# Shaping a minibinder for a DUF2255 protein

The target, a DUF2255 family protein from Bacteroidota: MNPMKQQQFPADFIEYLRSYTLVGVKGGTARETFLNIWMVEVAGRVFARSWAKSNKSWFTAFLEEGAGQLQYGQRVLNVRGVQTHDAELNLLIDDAYKAKYTQEHNLPYVAGITQPEYHYYTMEFIFDGLPA

The starting binder, 94 residues long: MRRSSRRARRLLREAARRLARFSDREARDLLRFLQQNRRYFRGDGSYARIVSSFRRTFEEGGVAEALMVLIEEIAASPDAEVLLRPLLAYLRRR

The two are predicted to dock like this:
């Protein structure tokens, strides 16, 4: 099988994820401001979980509109969002949260977001180009 | 030895523990408290951004994420201890 050329996240974004705890997210393009959330990387793939589980969240905006943006520093990326249903991948995502958010003040929240109930509320972000 | 860094870490741990048990109503009361008492949180520039971020996360992410983001942004602030003192005074009364 010939490898297909795929859009990958810029290397500086992946490096940012490894160095910074928060990334801005915005579902759709009509919203004006970014919301800072936790975000993790697994082998070049990018994920976040919705803590709200509710409608009117960034997660439901991505489910409804399919697209949105990420912000890191002064840079913005266009992304699509796809809900993750892969159970094995969700265990790797749990490990990524536990490995990234190790500070004592983060531990109660890491314990929460890695509970199995949050596997259902996991979004994969897929790079969709730079803004115009 | 950086004594203020150690104190900030201890205060941050206590604040995070107390906040992790907050209900929606308790978190809304906290937001109101923070908005009404801005002048008591010297270090000021980061405070306004932190409170705005907490409010916005409430609106789009929910209570638990809002509280996590609040703690994360305080932890990243050069003014962490200054912000934590009045915050903990509030939390300890609850």
């Amino acid at each position: 099988m010939n490898p297909m050329k795929q859009q990958q996240f810029p290397a500086d974004f992946i490096e940012y994820l490894r160095s910074y705890t928060l990334v801005g997210v915005k579902g759709g393009t009509a919203r004006e401001t970014f919301l800072n959330i936790w975000m993790v990387e697994v082998a070049g793939r990018v994920f976040a979980r919705s803590w709200a589980k509710s409608n009117k969240s960034w997660f439901t905006a991505f489910l409804e509109e399919g697209a949105g943006q990420l912000q890191y520093g002064q840079r913005v990326l266009n992304v699509r969002g796809v809900q993750t249903h892969d159970a094995e991948l969700n265990l790797l995502i749990d490990d990524a949260y536990k490995a990234k958010y190790t500070q004592e003040h983060n531990l109660p929240y890491v314990a929460g977001i890695t509970q199995p109930e949050y596997h259902y509320y996991t979004m994969e972000f897929i790079f969709d180009g730079l803004p115009a | 030895m950086r004594r203020s860094s150690r104190r900030a870490r201890r205060l941050l741990r206590e604040a995070a523990r107390r906040l992790a048990r907050f209900s929606d109503r308790e978190a809304r009361d906290l937001l109101r408290f923070l908005q009404q008492n801005r002048r008591y949180f010297r270090g000021d520039g980061s405070y306004a951004r932190i409170v705005s971020s907490f409010r916005r996360t409430f609106e789009e992410g929910g209570v638990a994420e809002a509280l996590m983001v609040l703690i994360e942004e305080i932890a990243a602030s050069p003014d962490a201890e200054v912000l934590l003192r009045p915050l903990l005074a509030y939390l300890r009364r609850r």

The target's site combines aromatic side chains (W38, W51, Y109), a polar cluster (T21, N36, N106) beside L22, a helical edge (E104, H105), and a rim around R31, L35 and W58. The binder lays helix 4 across the middle, helix 1 along the edge and helix 3 against the rim.

Every structure and binding change here is a computational prediction, not an observation. Each design makes swaps in the template, the best binder so far.

## The flanking helices

Q: What happens with A to D at position 16, T to S at position 57 and E to L at position 59?

A: The design is a poorer predicted binder. Position 16 trades packing against the target's H105 for a hydrogen bond to Y109, and the binder's L67 loses its packing on that ring. The smaller serine only grazes the target's L35, and leucine 59 makes no lasting contact. Lost packing may outweigh the new bond.

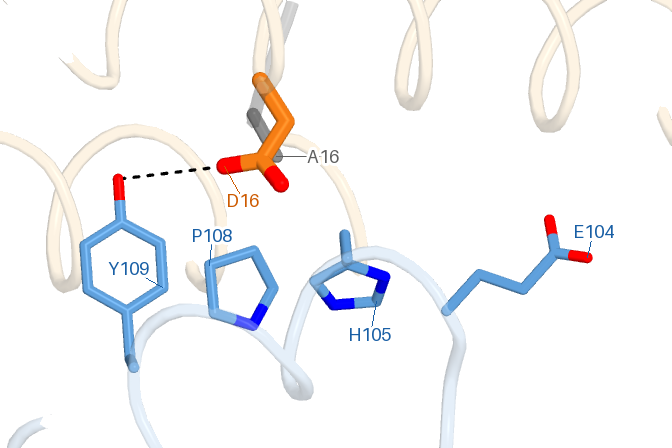
A to D at position 16, with the old side chain gray, the new one orange, and target residues including H105 and Y109 blue. Here and below, any dashes link polar atoms that lie close in one sampled model; only those that persist from model to model count as bonds in the text.

Q: How about R to I at position 13, A to Y at position 16 and L to M at position 67?

A: This too is a poorer predicted binder. The tyrosine rests on the target's H105 and P108, but isoleucine cannot keep arginine's salt bridge to E104, and methionine only brushes Y109, where leucine packs.

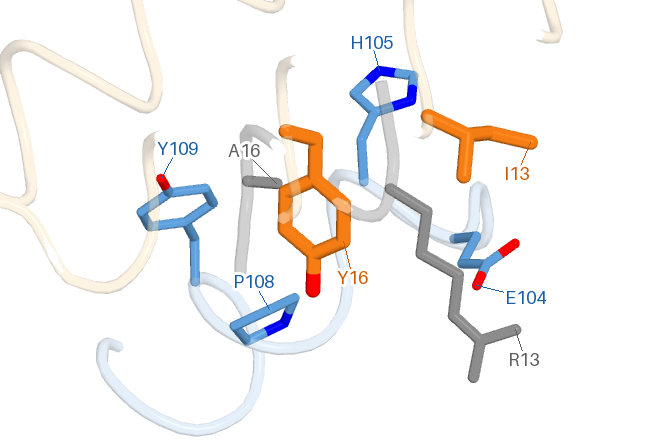
The swaps at positions 13 and 16, beside target E104, H105 and P108.

## Helix 4 and the middle of the site

Q: What comes of E to Y at position 65, M to F at position 68 and A to V at position 75?

A: A far poorer predicted binder results. In the template, E65 and M68 lie against the target's W51, with M68 also reaching W38 and Y109. Rigid rings may not fit there, but this design has no reliable placement to inspect.

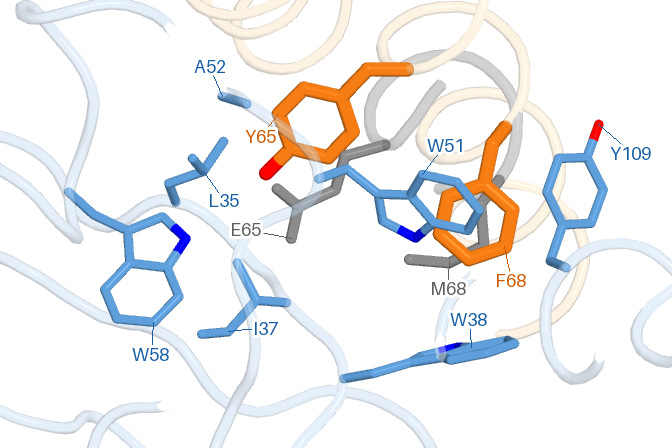
The swaps at positions 65 and 68, among target W38, W51 and Y109.

Q: And M to G at position 68, V to T at position 69 and E to M at position 73?

A: Again the design is a far poorer predicted binder, with no trustworthy bound structure. Glycine removes the side chain lying among the target's aromatics, and methionine cannot reproduce glutamate's hydrogen bond to target N36. This design alone cannot separate their effects.

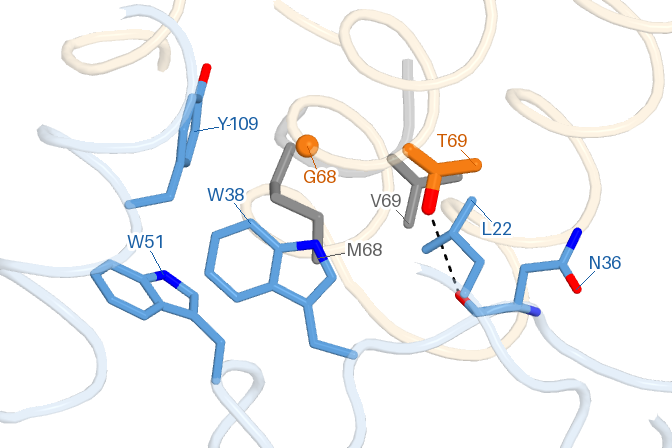
The swaps at positions 68 and 69, near target N36, W38 and Y109.

Q: What follows from L to Y at position 19, E to V at position 65 and E to S at position 72?

A: They make a far poorer predicted binder, whose placement is uncertain. The template's E72 hydrogen bonds to the target's T21, W38 and N106. Serine may be too short to span them, though the other swaps could also matter.

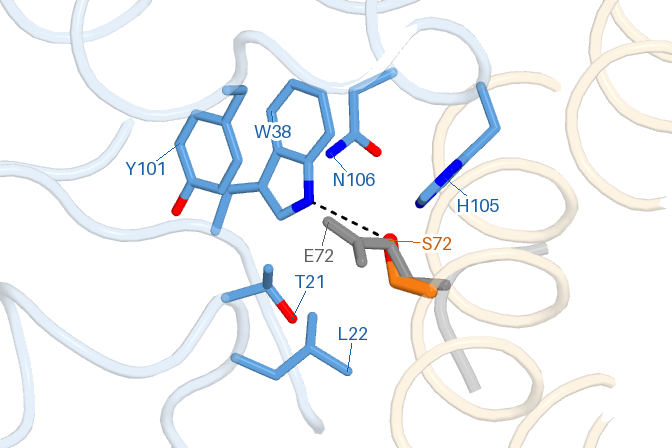
E to S at position 72, with target T21, W38 and N106.

Q: What does V to Q at position 69 do alone?

A: It gives a poorer predicted binder. Valine lightly touches the target's L22 and N36, while glutamine brushes only N36. A compact, nonpolar side chain may be the better neighbor for that leucine.

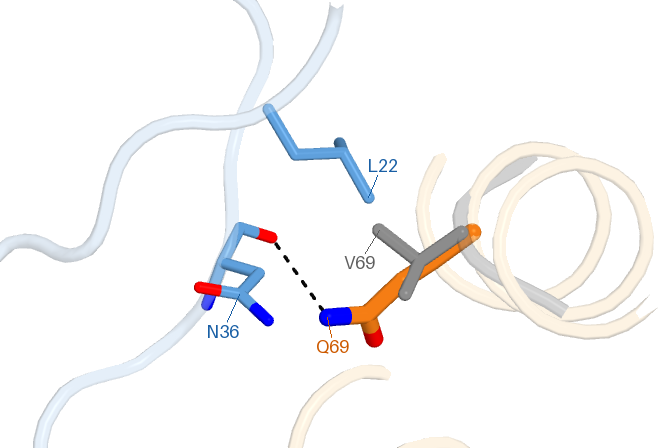
V to Q at position 69, beside target L22 and N36.

Q: What about L to V at position 19, E to D at position 72 and A to P at position 80?

A: This is a comparable predicted binder, so the template stays. Aspartate keeps glutamate's hydrogen bond partners and adds the target's H105, but stops packing on L22. Position 19 still skims target Y109, and position 80 has no stable contact.

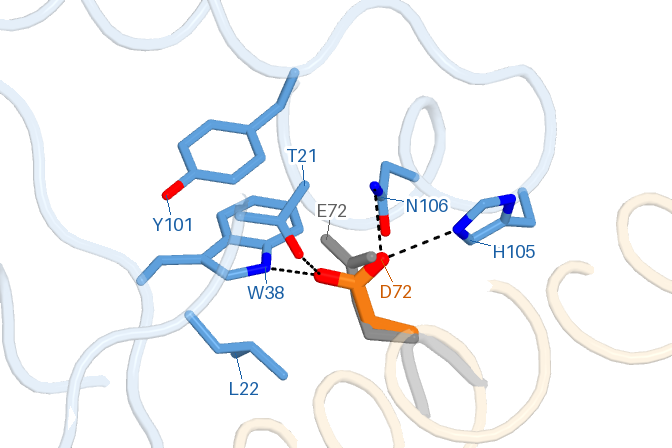
E to D at position 72, with target T21, W38, H105 and N106.

Q: How do R to M at position 56, I to S at position 71 and E to W at position 72 fare?

A: Together they yield a far poorer predicted binder, with no dependable placement. Serine removes the bulk that I71 sets against the target's H105, and tryptophan is plausibly too large for the polar cluster that glutamate occupies.

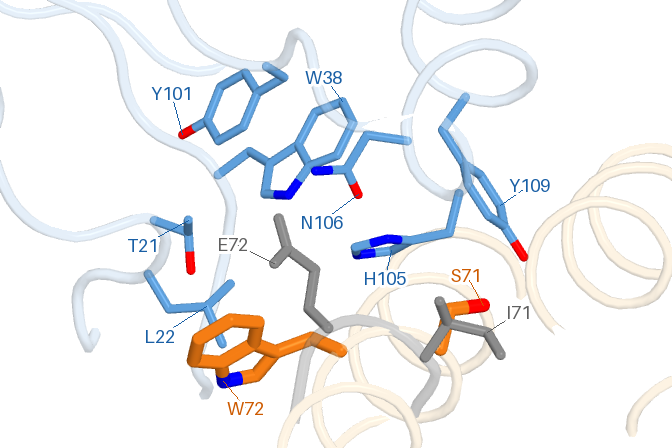
The swaps at positions 71 and 72, near target T21, H105 and N106.

Q: What is the effect of A to F at position 64?

A: The design is a similar predicted binder, and the swap is not kept. Like alanine, phenylalanine sits on the target's W51. The binder's A20 also gains packing against target Y109, without evident benefit.

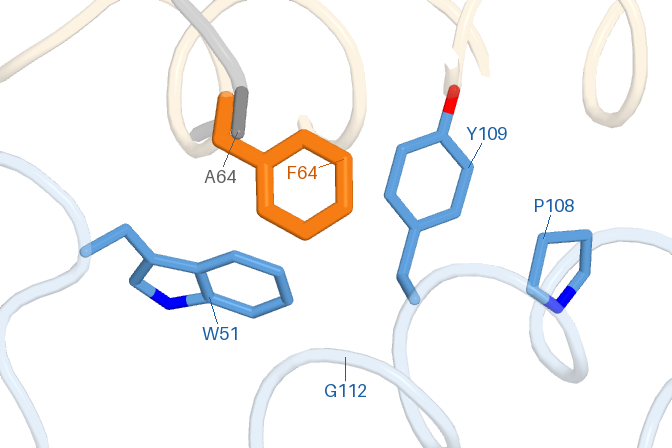
A to F at position 64, with target W51, P108 and Y109.

Q: What if A to F at position 64 joins R to E at position 56 and E to N at position 72?

A: This is a better predicted binder and becomes the template. Where arginine only skims the rim, glutamate forms a salt bridge with the target's R31. Phenylalanine now covers target Y109 as well as W51. Asparagine keeps just the L22 packing and N106 hydrogen bond, and the binder's G61 loses its backbone bond to target A52. Since phenylalanine alone changes little, the gain probably needs at least one of its companions.

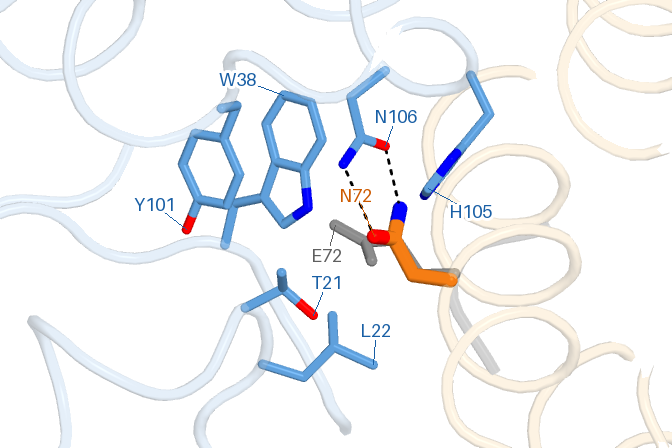
E to N at position 72, with target T21, L22 and N106.

Q: What does M to K at position 68 do?

A: A poorer predicted binder emerges. Lysine still lies on the target's W38 and Y109 but loses L22, and the binder's E65 no longer packs on target W51. Holding a charge among these nonpolar surfaces is probably costly.

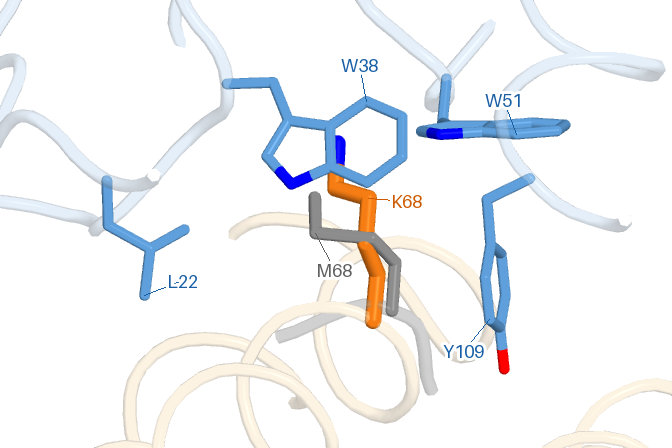
M to K at position 68, among target L22, W38, W51 and Y109.

Q: How about R to L at position 13, N to Y at position 72 and E to Q at position 73?

A: The design is a far poorer predicted binder and cannot be placed reliably. Leucine cannot form the salt bridge to the target's E104, tyrosine may crowd the space by N106, and N36 loses a charged partner.

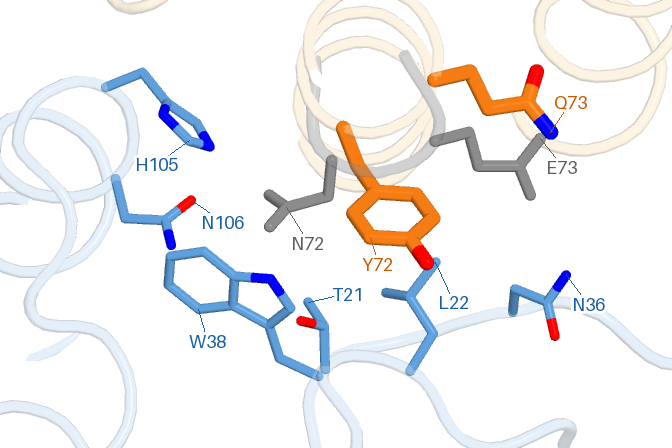
The swaps at positions 72 and 73, near target L22, N36 and N106.

Q: What happens with E to P at position 65?

A: The swap makes a better predicted binder and joins the template. Proline packs against the target's W51, as glutamate does, while the binder's E60 gains packing on target S57 and a hydrogen bond to the W58 backbone. Proline is often tolerated early in a helix, and its rigidity may help position the neighboring residues.

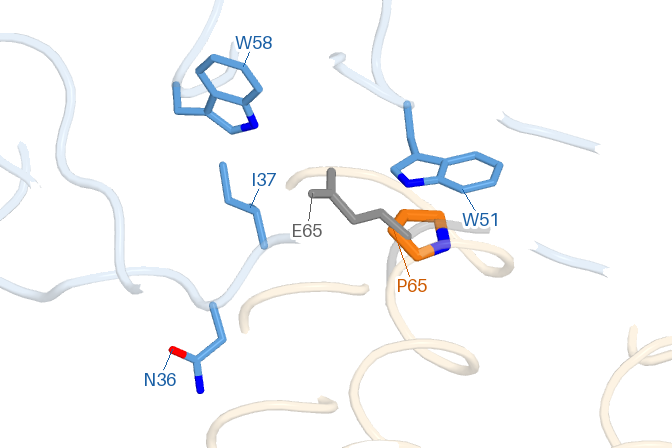
E to P at position 65, beside target W51 and W58.

## The rim and the polar cluster

Q: What comes of E to V at position 60, F to R at position 64 and E to K at position 73?

A: The result is a far poorer predicted binder, with no credible bound structure. Valine cannot make glutamate's bonds to the target's R31 and W58 backbone. The other swaps put positive charges where the template meets target W51 and N36, so any of the three could contribute.

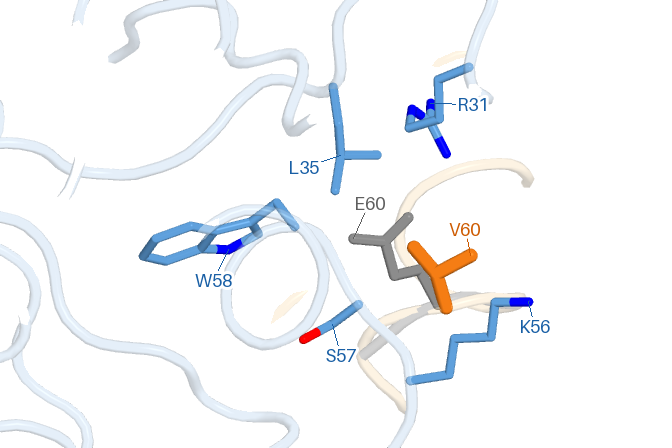
E to V at position 60, laid onto the template's pose, with target R31, S57 and W58.

Q: And L to Y at position 12, G to H at position 61 and L to V at position 67?

A: They give a poorer predicted binder. Histidine gains packing on the target's L35, A52 and W58, but the binder's E60 loses its hold on target S57 and W58, perhaps through crowding. Tyrosine meets target H105 more loosely than leucine does, while valine retains Y109.

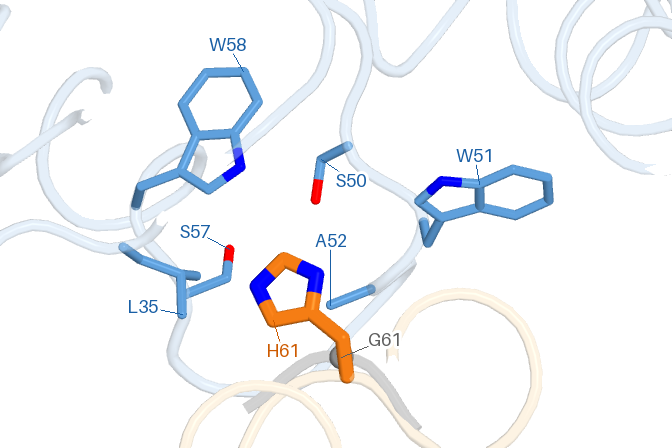
G to H at position 61, among target L35, A52 and W58.

Q: What follows from M to S at position 1, R to D at position 49 and E to M at position 73?

A: The design is a better predicted binder, and all three swaps enter the template. Methionine gives up glutamate's hydrogen bond to the target's N36 and only grazes L22, while the binder's S53 gains a bond to N36. Positions 1 and 49 make no lasting contact, so the contacts do not clearly explain the gain.

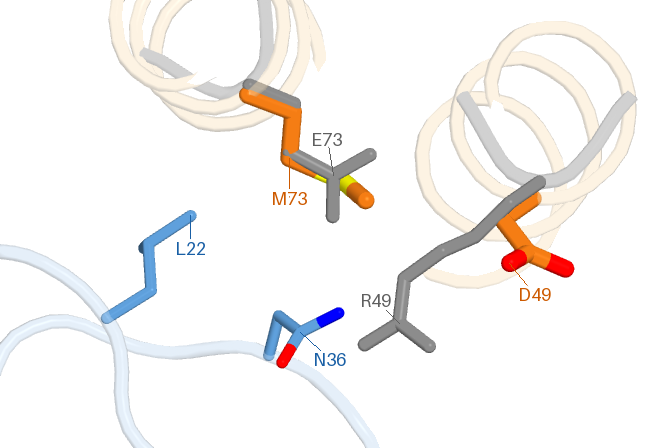
The swaps at positions 49 and 73, with target L22 and N36.

Q: How do E to D at position 56, T to F at position 57 and E to N at position 60 fare?

A: A far poorer predicted binder results. Phenylalanine adds packing on the target's L35, N36 and I37, and position 56 stays marginal. Neutral, shorter asparagine loses glutamate's links to target R31, S57 and W58, a likely cost that this design does not isolate.

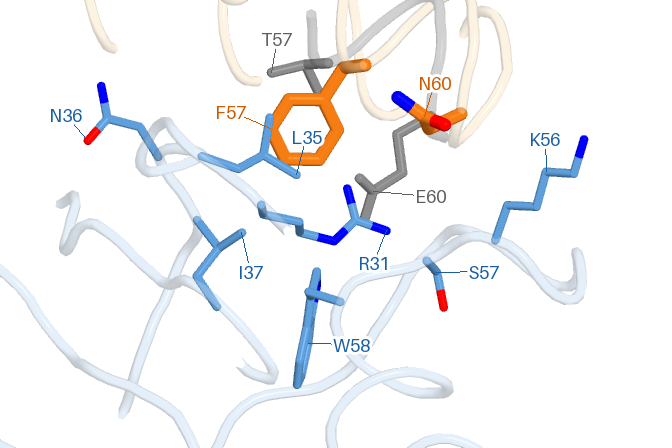
The swaps at positions 57 and 60, near target R31, L35 and W58.

Q: What about E to K at position 56, I to V at position 71 and N to T at position 72?

A: This is also a far poorer predicted binder. Lysine gains hydrogen bonds to the target's T33 and F34 backbone, and valine still meets H105. Threonine keeps the bond to target N106 but only packs against T21. The binder's E60 and V69 lose packing on target S57 and N36, respectively. These modest shifts do not fully explain so large a drop.

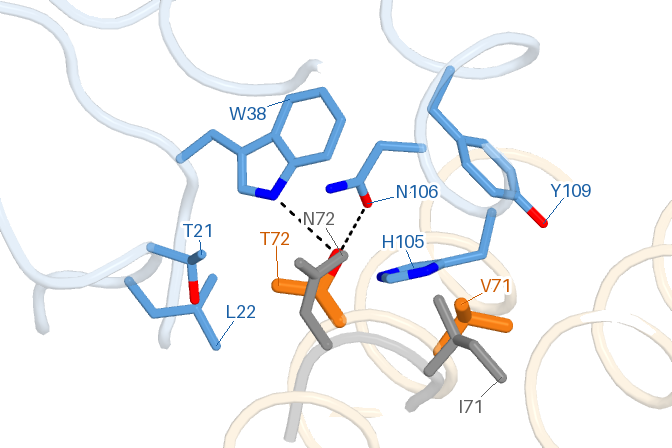
The swaps at positions 71 and 72, with target T21, H105 and N106.

## The whole interface

The best design is a far better predicted binder than the start, with a confidently modelled interface. Its new residues are S1, D49, E56, F64, P65, N72 and M73.

Its sequence: SRRSSRRARRLLREAARRLARFSDREARDLLRFLQQNRRYFRGDGSYADIVSSFRETFEEGGVFPALMVLINMIAASPDAEVLLRPLLAYLRRR

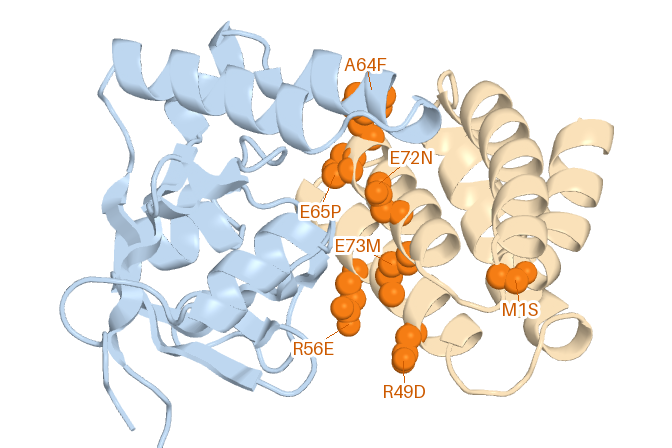
The final complex, with the target pale blue, the binder pale orange and side chains that differ from the start as orange spheres.

The predictions favor nonpolar side chains over the target's aromatics: binder F64 and P65 on W51, L67 on Y109, and flexible M68 on W38 and Y109. Of the kept swaps, only proline is shown to help as a single change. At the polar cluster, they favor an amide or acid at position 72, valine over glutamine at 69, and a hydrogen bond partner for target N36, here the binder's S53.

On the flanks, the favored design uses E60 to link the target's R31 and W58 backbone, R13 to pair with target E104, and nonpolar L12, A16 and I71 to surround target H105.

The predictions argue against lysine at position 68. Less certainly, because the swaps come in groups, they disfavor glycine or phenylalanine there, aromatic or small hydroxyl side chains at 72, and removing the charge at 13 or 60.